Target: the PUA domain of rat NIP7 homolog, a 60S ribosome subunit biogenesis protein, with the sequence KYKVWIKPGAEQSFLYGNHVLKSGLGRITENTSQYQGVVVYSMADVPLGFGVAAKSTQDCRKVDPMAIVVFHQADIG
Starting antibody, heavy-chain then light-chain variable domain, each numbered sequentially from 1: VH: QVQLQQSGAELVKPGASVKLSCKASGYTFTADSMYWVKQRPGQGLEWIGEIIPLFGKTNFNEKFKSKATLTVDKSSSTAYMQLSSLTSEDSAVYYCTRGALFSYWGQGTLVTVSA VL: DIQMTQSPASLSVSVGETVTITCRASENISNGLAWYQQKQGKSPQLLVYAVSRLKDGVPSRFSGSGSGTQYSLKINSLQSEDFGSYYCQHNLKRSTTFGGGTKLEIK

Here is the predicted structure of the unmutated complex.
């Protein structure tokens, strides 16, 4: 039920197994806790895979662009 | 401030093993990844592998998969790399670096393998 | 594996000159390119990420550009503190590799 949407520029990187960085974060569901399992979507609502939140929703607002916000777990590629 | 403090220089004999440490401070250790990089004298940089401290999950450059073992101790916020079956090819400076874009680097540990 | 071919291997230049270092990838790396500076006896430091984004604190005389397989780092009006080695790196998928490096030396 917890979701992360990533920007178009981050899609290929995620599908190659890389973690999601703040700079690639589009949207995140309200009240996502740190270390929560998440489904990763494109901004067009296409499911891309799964990950684990490295930061809470609140912390995602405050971290620098290079920070990991989602640890990659699996993808459709 | 983020700091990665690496263990001191090692002088070791061929065939031995060495365990290098990288103590992290200034950030939440389990909220990021740790990477290791090799630099031989007068040569470029080679990525060795990654460990995700939260899970202990590793991902290796295939070249180093049988050479290096990566572990963490979450309670001390310390990452370790053990290098086994040392040869002269392993003489290098080894760096730990934090973050997917290698944003913060330790000072490096010189390993010298000498007969 | 993606090969990163960096040129030139070394360059002897004077303060105030403009320098361009190039990096060619063996395949499209989709803007997953970073540049690092390593001064003598020090750890590498990130300068540029995502092709053209400067890390905080990096002087504006540095600029990165490129796309596809061809990328460049430009240093305008070189300063004495800019001498050292420069490395490009692709960070597409877990198999990241670095270019062979470019040593900038004082003329």
């Amino acid at each position: 039920k917890y979701k992360v949407w990533i920007k178009p520029g981050a899609e290929q990187s995620f599908l190659y197994g890389n973690h999601v960085l703040k700079s690639g974060l589009g949207r995140i569901t309200e009240n996502t806790s740190q270390y929560q399992g998440v489904v990763v979507y494109s901004m067009a609502d296409v499911p891309l895979g799964f990950g684990v939140a490295a930061k809470s929703t609140q912390d995602c607002r405050k971290v620098d662009p290079m920070a990991i916000v989602v640890f990659h777990q699996a993808d459709i590629g | 401030q983020v700091q990665l403090q690496q263990s001191g220089a090692e002088l070791v004999k061929p065939g031995a093993s060495v365990k290098l440490s990288c103590k992290a401070s200034g950030y939440t250790f389990t909220a990021d990844s740790m990477y290791w990089v090799k630099q031989r004298p007068g040569q470029g940089l080679e990525w060795i592998g990654e460990i995700i401290p939260l899970f202990g999950k590793t991902n290796f450059n295939e070249k180093f998969k049988s050479k290096a073992t990566l572990t963490v101790d979450k309670s001390s916020s310390t990452a370790y790399m053990q290098l086994s079956s040392l040869t002269s090819e392993d003489s290098a400076v080894y760096y730990c670096t934090r973050g997917a874009l290698f944003s913060y680097w330790g000072q490096g540990t010189l390993v010298t393998v000498s007969a | 594996d993606i090969q990163m071919t960096q040129s030139p291997a070394s360059l002897s230049v004077s303060v105030g000159e403009t320098v361009t270092i190039t990096c060619r990838a063996s395949e499209n790396i989709s803007n997953g390119l970073a540049w690092y500076q390593q001064k003598q006896g020090k750890s590498p430091q990130l300068l540029v990420y995502a092709v053209s984004r400067l890390k905080d604190g990096v002087p504006s005389r540095f600029s990165g550009s490129g796309s596809g397989t061809q990328y460049s780092l430009k240093i305008n009006s070189l300063q004495s503190e800019d001498f050292g080695s420069y490395y490009c790196q692709h960070n597409l998928k877990r198999s990241t590799t670095f270019g062979g490096g470019t040593k900038l030396e004082i003329k």

Structures and outcomes here are all computed, not measured: each effect comes from comparing how a structure prediction model rates the interface before and after a change.

## Trial 1: heavy-chain 28, 32 and 33

Is binding to the target enhanced by the heavy-chain Thr28→Arg + Asp32→Tyr + Ser33→Ala variant? No, it is predicted to be greatly diminished, and the baseline stays.

All three positions are in CDR-H1. In the baseline, Ser33 hydrogen-bonds to target His19, while Thr28 lightly touches Tyr35 and Asp32 grazes Ile68 and Phe71. The variant yields no trustworthy arrangement on the target. The added bulk at 28 and 32 may disturb the loop, but three substitutions made together can't be separated.

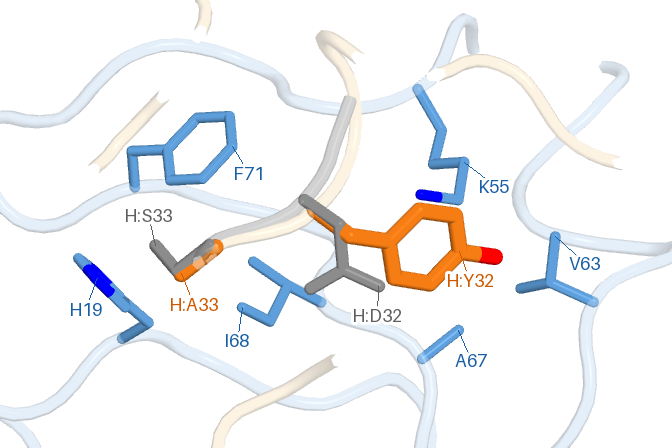
Heavy-chain Asp32→Tyr and Ser33→Ala near target His19, Lys55, Val63, Ala67, Ile68 and Phe71, with the old side chains gray, the new ones orange and the target blue. The close-ups each come from a single predicted structure, whose polar contacts are dashed; a bond that most other predictions lack is treated as absent in the text.

## Trial 2: heavy-chain 33 and 55

If it isn't too much trouble, could you let me know whether heavy-chain Ser33→Phe + Phe55→Leu is likely to hurt the interaction with the target? Yes, it likely hurts it badly, so the baseline stays.

Ser33 hydrogen-bonds to target His19, and Phe55, in CDR-H2, rests against Val52 and Phe71. With both changed, the predicted binding arrangement is no longer reliable. A plausible reason is size: phenylalanine is far larger than the serine it replaces. The pairing leaves the share of Phe55→Leu unknown.

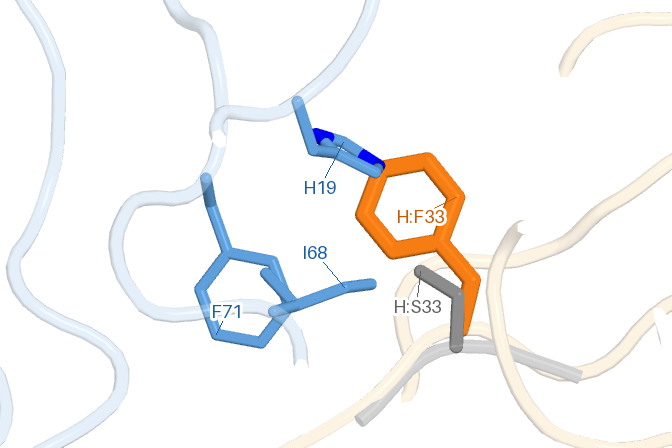
Heavy-chain Ser33→Phe laid onto the earlier design's pose, with target His19, Ile68 and Phe71.

## Trial 3: heavy-chain 32 and light-chain 93

Should I expect heavy-chain Asp32→Ala + light-chain Lys93→Asn to boost binding? No, expect a steep predicted decline; the baseline stays.

Asp32 only skims target Ile68 and Phe71, whereas Lys93, in CDR-L3, lies along Tyr16. The model finds no dependable pose for the pair. Asparagine is shorter than lysine and may cover Tyr16 less well, while alanine removes a negative charge at 32. Which matters more is unresolved.

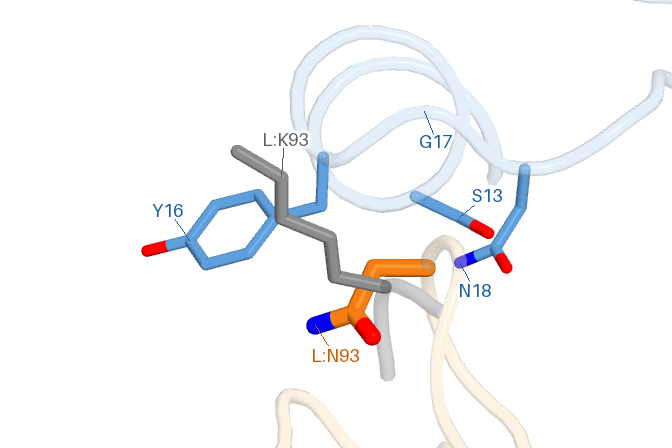
Light-chain Lys93→Asn laid onto the earlier design's pose, with target Ser13, Tyr16, Gly17 and Asn18.

## Trial 4: heavy-chain 52 and 57

Determine whether binding rises after heavy-chain Ile52→Thr + Lys57→Asn. No, it is predicted to fall sharply, and the baseline stays.

Both residues belong to CDR-H2. Ile52 presses against target His19 and Phe71; Lys57 makes only slight contact with Gln73. Neither replacement is placed with confidence. Threonine is more polar than isoleucine, so it probably suits the Phe71 surface less well, though Lys57→Asn may also contribute.

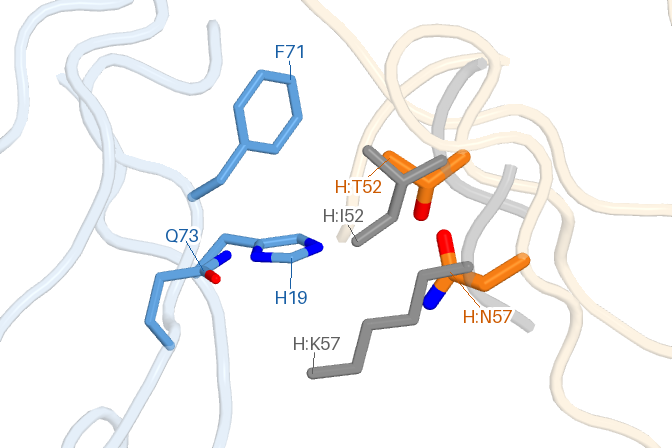
Heavy-chain Ile52→Thr and Lys57→Asn, with target His19, Phe71 and Gln73.

## Trial 5: heavy-chain 55, light-chain 49 and 94

Can the heavy-chain Phe55→Leu + light-chain Tyr49→Lys + Arg94→Lys variant out-bind the baseline? No, it is predicted to fall short, and the baseline stays.

Here the pose holds, so the contacts can be compared. Leu55 keeps target Val52 but loses Phe71, perhaps because it is smaller and lacks an aromatic ring. Lys49, a framework residue, still rests on Met66. In CDR-L3, Arg94's hydrogen bond to the Gly17 backbone gives way to a backbone-to-backbone bond with Tyr16, plus packing on Gly17. Heavy-chain Leu101 also loses Leu21. No single substitution can be blamed.

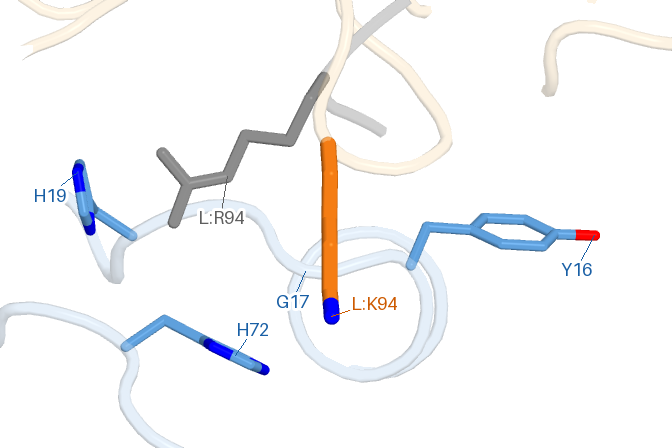
Light-chain Arg94→Lys, with target Tyr16, Gly17, His19 and His72.

## Trial 6: light-chain 92

Report the expected binding outcome of light-chain Leu92→Lys relative to the baseline. Likely impaired, so the baseline stays.

This substitution stands alone, so the predicted loss belongs to it. Leu92, in CDR-L3, packs on target Tyr16; Lys92 makes only glancing contact there. A charged lysine is probably a poorer partner for this aromatic surface than greasy leucine.

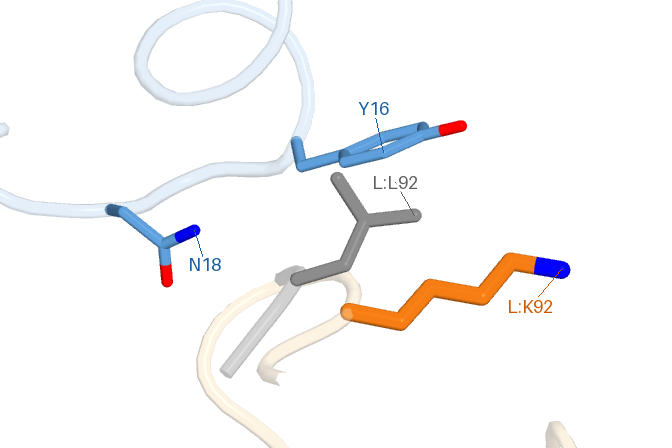
Light-chain Leu92→Lys, with target Tyr16 and Asn18.

## Trial 7: heavy-chain 50 and light-chain 93

Is binding to the target enhanced by the heavy-chain Glu50→Gln + light-chain Lys93→Asn variant? No, it is predicted to be greatly diminished, and the baseline stays.

Glu50, in CDR-H2, hydrogen-bonds to target His19, and Lys93 packs on Tyr16. The pair leaves the model without a credible pose. Glutamine can still hydrogen-bond but lacks glutamate's negative charge, which may matter beside a histidine. Lys93→Asn has now appeared in two steep declines, each time with a partner, so its own effect remains open.

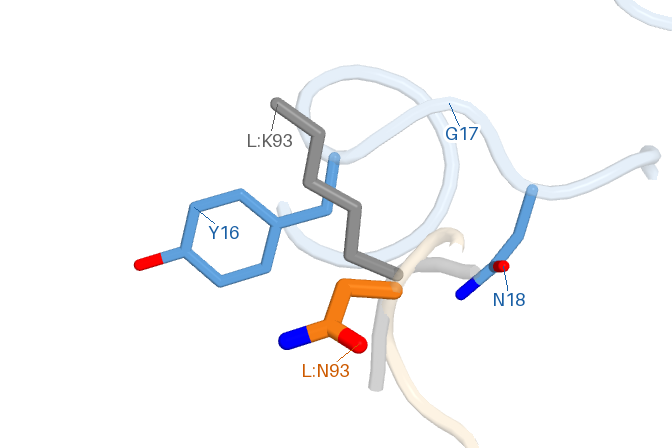
Light-chain Lys93→Asn, with target Tyr16, Gly17 and Asn18.

## Trial 8: heavy-chain 100

If it isn't too much trouble, could you let me know whether heavy-chain Ala100→Gln is likely to hurt the interaction with the target? No, it should actually help: binding is predicted to improve, and this design becomes the baseline.

Ala100, in CDR-H3, touches only target Ile68. Gln100 reaches Asn18, His19, Leu21 and Ile68, and its side chain hydrogen-bonds to the His19 backbone. The likely reason is that glutamine is longer and carries a polar end, giving both more contact and a new hydrogen bond. As a lone substitution, it earns the credit.

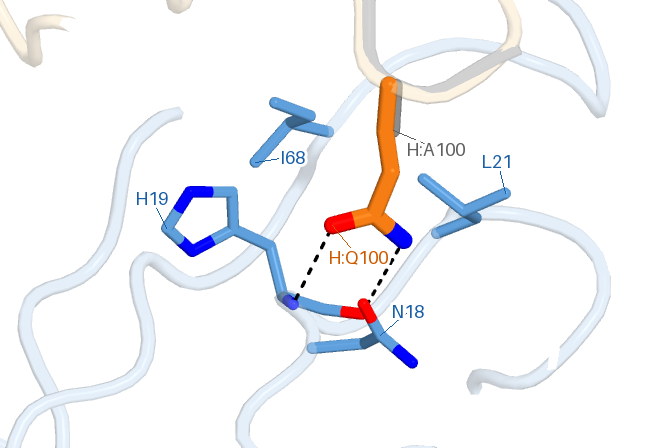
Heavy-chain Ala100→Gln, with target Asn18, His19, Leu21 and Ile68.

## Trial 9: heavy-chain 31, 32 and 55

Should I expect heavy-chain Ala31→Trp + Asp32→Gln + Phe55→Leu to boost binding? No, expect a predicted decline; the baseline stays.

Trp31 gains packing on target Lys55, Asp59 and Val63, but the backbone hydrogen bond from position 31 to Lys55 disappears. Gln32 still makes only light contact. Leu55 gains Tyr35 while losing Phe71 and Gln73, and Thr30 swaps its hydrogen bond from Tyr35 to Gln34. Extra contact from a large tryptophan evidently doesn't guarantee a better prediction, and the three effects can't be untangled.

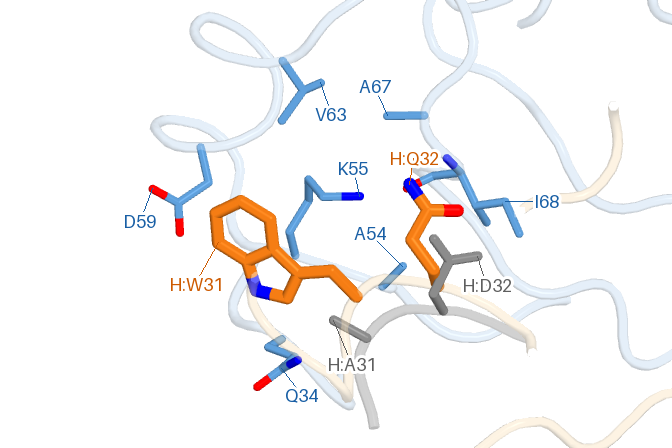
Heavy-chain Ala31→Trp and Asp32→Gln, with target Gln34, Ala54, Lys55, Asp59, Val63, Ala67 and Ile68.

## Trial 10: heavy-chain 55 and light-chain 91

Determine whether binding rises after heavy-chain Phe55→Ser + light-chain Asn91→His. No, it is predicted to fall, and the baseline stays.

Phe55 packs on target Val52, Phe71 and Gln73; Ser55 holds no lasting contact. Serine is small and polar, so it probably cannot fill the space of an aromatic ring. His91, in CDR-L3, keeps the backbone hydrogen bond to Asn18 that Asn91 made. The visible loss is therefore at 55, though the pairing stops short of proving the cause.

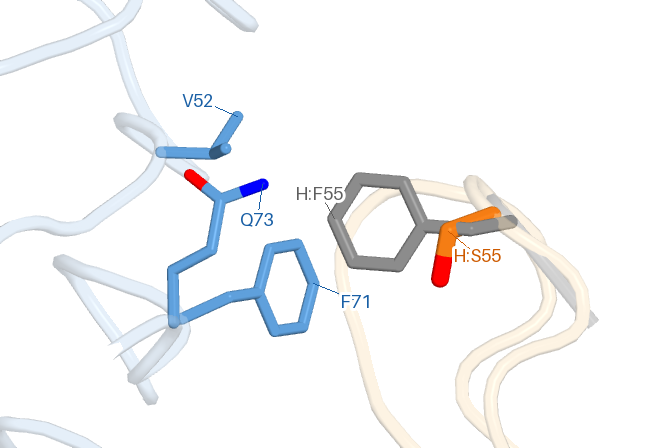
Heavy-chain Phe55→Ser, with target Val52, Phe71 and Gln73.

## Trial 11: light-chain 49

Can the light-chain Tyr49→Ala variant out-bind the baseline? No, it is predicted to tie, and the baseline stays.

Tyr49 and Ala49 both pack on target Met66. Elsewhere, Asn91 loses its backbone hydrogen bond to Asn18, without a noticeable predicted penalty. The tyrosine ring seems to add little here.

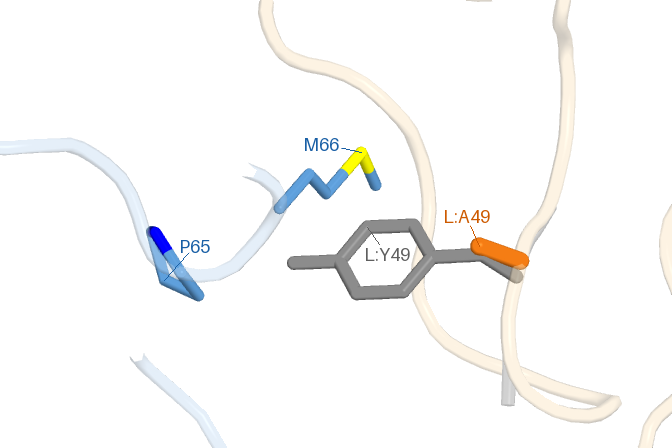
Light-chain Tyr49→Ala, with target Pro65 and Met66.

## Trial 12: heavy-chain 33

Report the expected binding outcome of heavy-chain Ser33→Tyr relative to the baseline. Likely impaired, and severely; the baseline stays.

Ser33's hydrogen bond to target His19 is replaced by no reliable pose at all. Tyrosine also has a hydroxyl, so polarity alone doesn't explain the drop; its bulk is the likelier problem. This time nothing else changes, so the effect belongs to position 33.

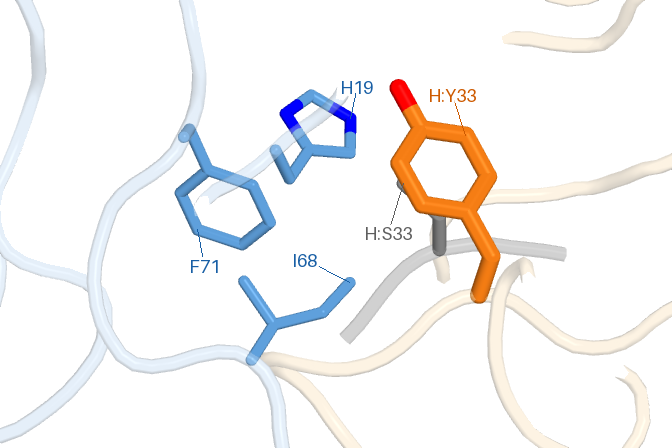
Heavy-chain Ser33→Tyr, with target His19, Ile68 and Phe71.

## Trial 13: heavy-chain 33 and 55

Is binding to the target enhanced by the heavy-chain Ser33→Arg + Phe55→Lys variant? No, it is predicted to be greatly diminished, and the baseline stays.

Again the model cannot settle on a convincing pose. Arginine is another large side chain at 33, and lysine puts a charge where Phe55 met target Val52 and Phe71. Either could plausibly do harm, and the trial doesn't divide the blame.

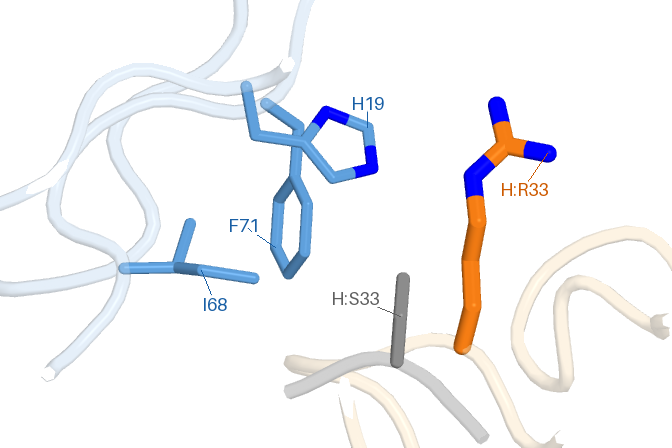
Heavy-chain Ser33→Arg, with target His19, Ile68 and Phe71.

## Trial 14: heavy-chain 103 and light-chain 94

If it isn't too much trouble, could you let me know whether heavy-chain Ser103→Gln + light-chain Arg94→Lys is likely to hurt the interaction with the target? No, it should actually help: binding is predicted to improve, and this design becomes the baseline.

Ser103, in CDR-H3, just brushes target Met66. The longer Gln103 packs on it, and its side chain hydrogen-bonds to the Met66 backbone. Lys94 keeps arginine's positive charge, its hydrogen bond to the Gly17 backbone and its packing there. Gln100 loses Asn18, and Asn91 loses its backbone bond to the same residue. The new contacts point to Gln103, but the two substitutions aren't isolated.

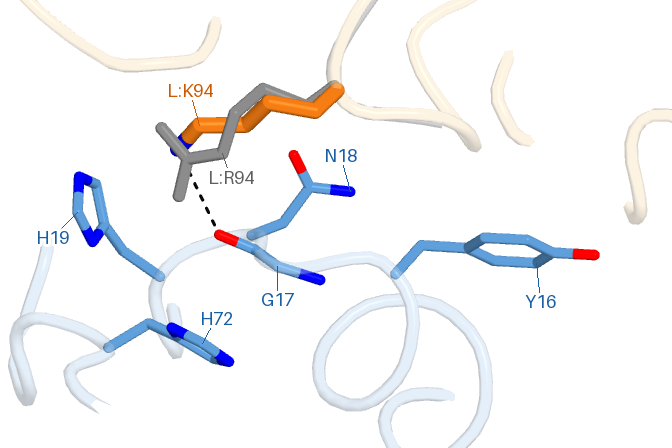
Light-chain Arg94→Lys, with target Tyr16, Gly17, Asn18, His19 and His72.

## Trial 15: heavy-chain 33 and 52, light-chain 95

Should I expect heavy-chain Ser33→Ala + Ile52→Val + light-chain Ser95→Pro to boost binding? Yes, a predicted boost is likely, and this design becomes the baseline.

The edited positions gain nothing visible. Ala33 makes the same faint contacts as Ser33, Val52 keeps target Phe71 but gives up His19, and position 95 has no steady contact before or after. Elsewhere, Lys57 gains a side-chain hydrogen bond to the Gln73 backbone and Leu92 gains Ser13, while Lys94 loses its packing on Gly17. The contacts don't show which substitution brings the improvement.

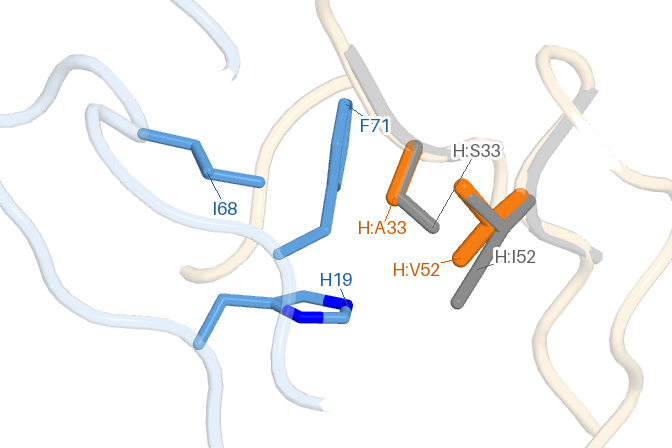
Heavy-chain Ile52→Val and Ser33→Ala, with target His19, Ile68 and Phe71.

## The final design

The design from Trial 15 is the overall best, predicted to bind far better than the starting antibody: VH: QVQLQQSGAELVKPGASVKLSCKASGYTFTADAMYWVKQRPGQGLEWIGEIVPLFGKTNFNEKFKSKATLTVDKSSSTAYMQLSSLTSEDSAVYYCTRGQLFQYWGQGTLVTVSA VL: DIQMTQSPASLSVSVGETVTITCRASENISNGLAWYQQKQGKSPQLLVYAVSRLKDGVPSRFSGSGSGTQYSLKINSLQSEDFGSYYCQHNLKKPTTFGGGTKLEIK

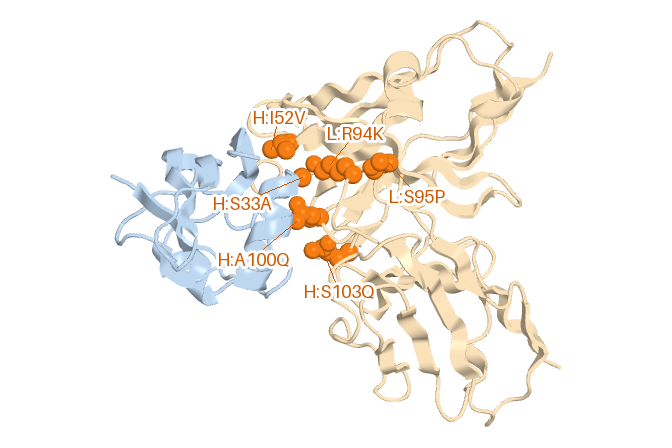
The whole final complex, with the target pale blue, the binder pale orange and the side chains that differ from the start shown as orange spheres.

## What this target wants from a binder

The predictions favor a greasy heavy-chain CDR-H2 against target Val52 and Phe71. Position 55 does best as phenylalanine: leucine, serine and lysine all appear in weaker designs, though always with other changes. Position 52 accepts valine in an improved design, while threonine appears in a failed one.

Heavy-chain 33 favors a small residue. Tyrosine alone is severely harmful, phenylalanine and arginine fail in company, and alanine is tolerated in the best design. Keeping Glu50 near His19 and Asp32 in CDR-H1 looks prudent, but neither has been tested alone.

In CDR-H3, a long polar side chain suits position 100, where glutamine reaches the His19 backbone; this is the clearest single gain. Glutamine at 103 probably helps in the same way at Met66.

On the light chain, position 92 wants a greasy residue against Tyr16, not lysine. Lys93 seems worth keeping, with some doubt, and position 94 can carry lysine to hydrogen-bond with the Gly17 backbone. Position 49 tolerates alanine, so it offers room for change. Above all, the predictions warn against bulk at heavy-chain 33 and against charge or polarity where the target offers a greasy or aromatic surface.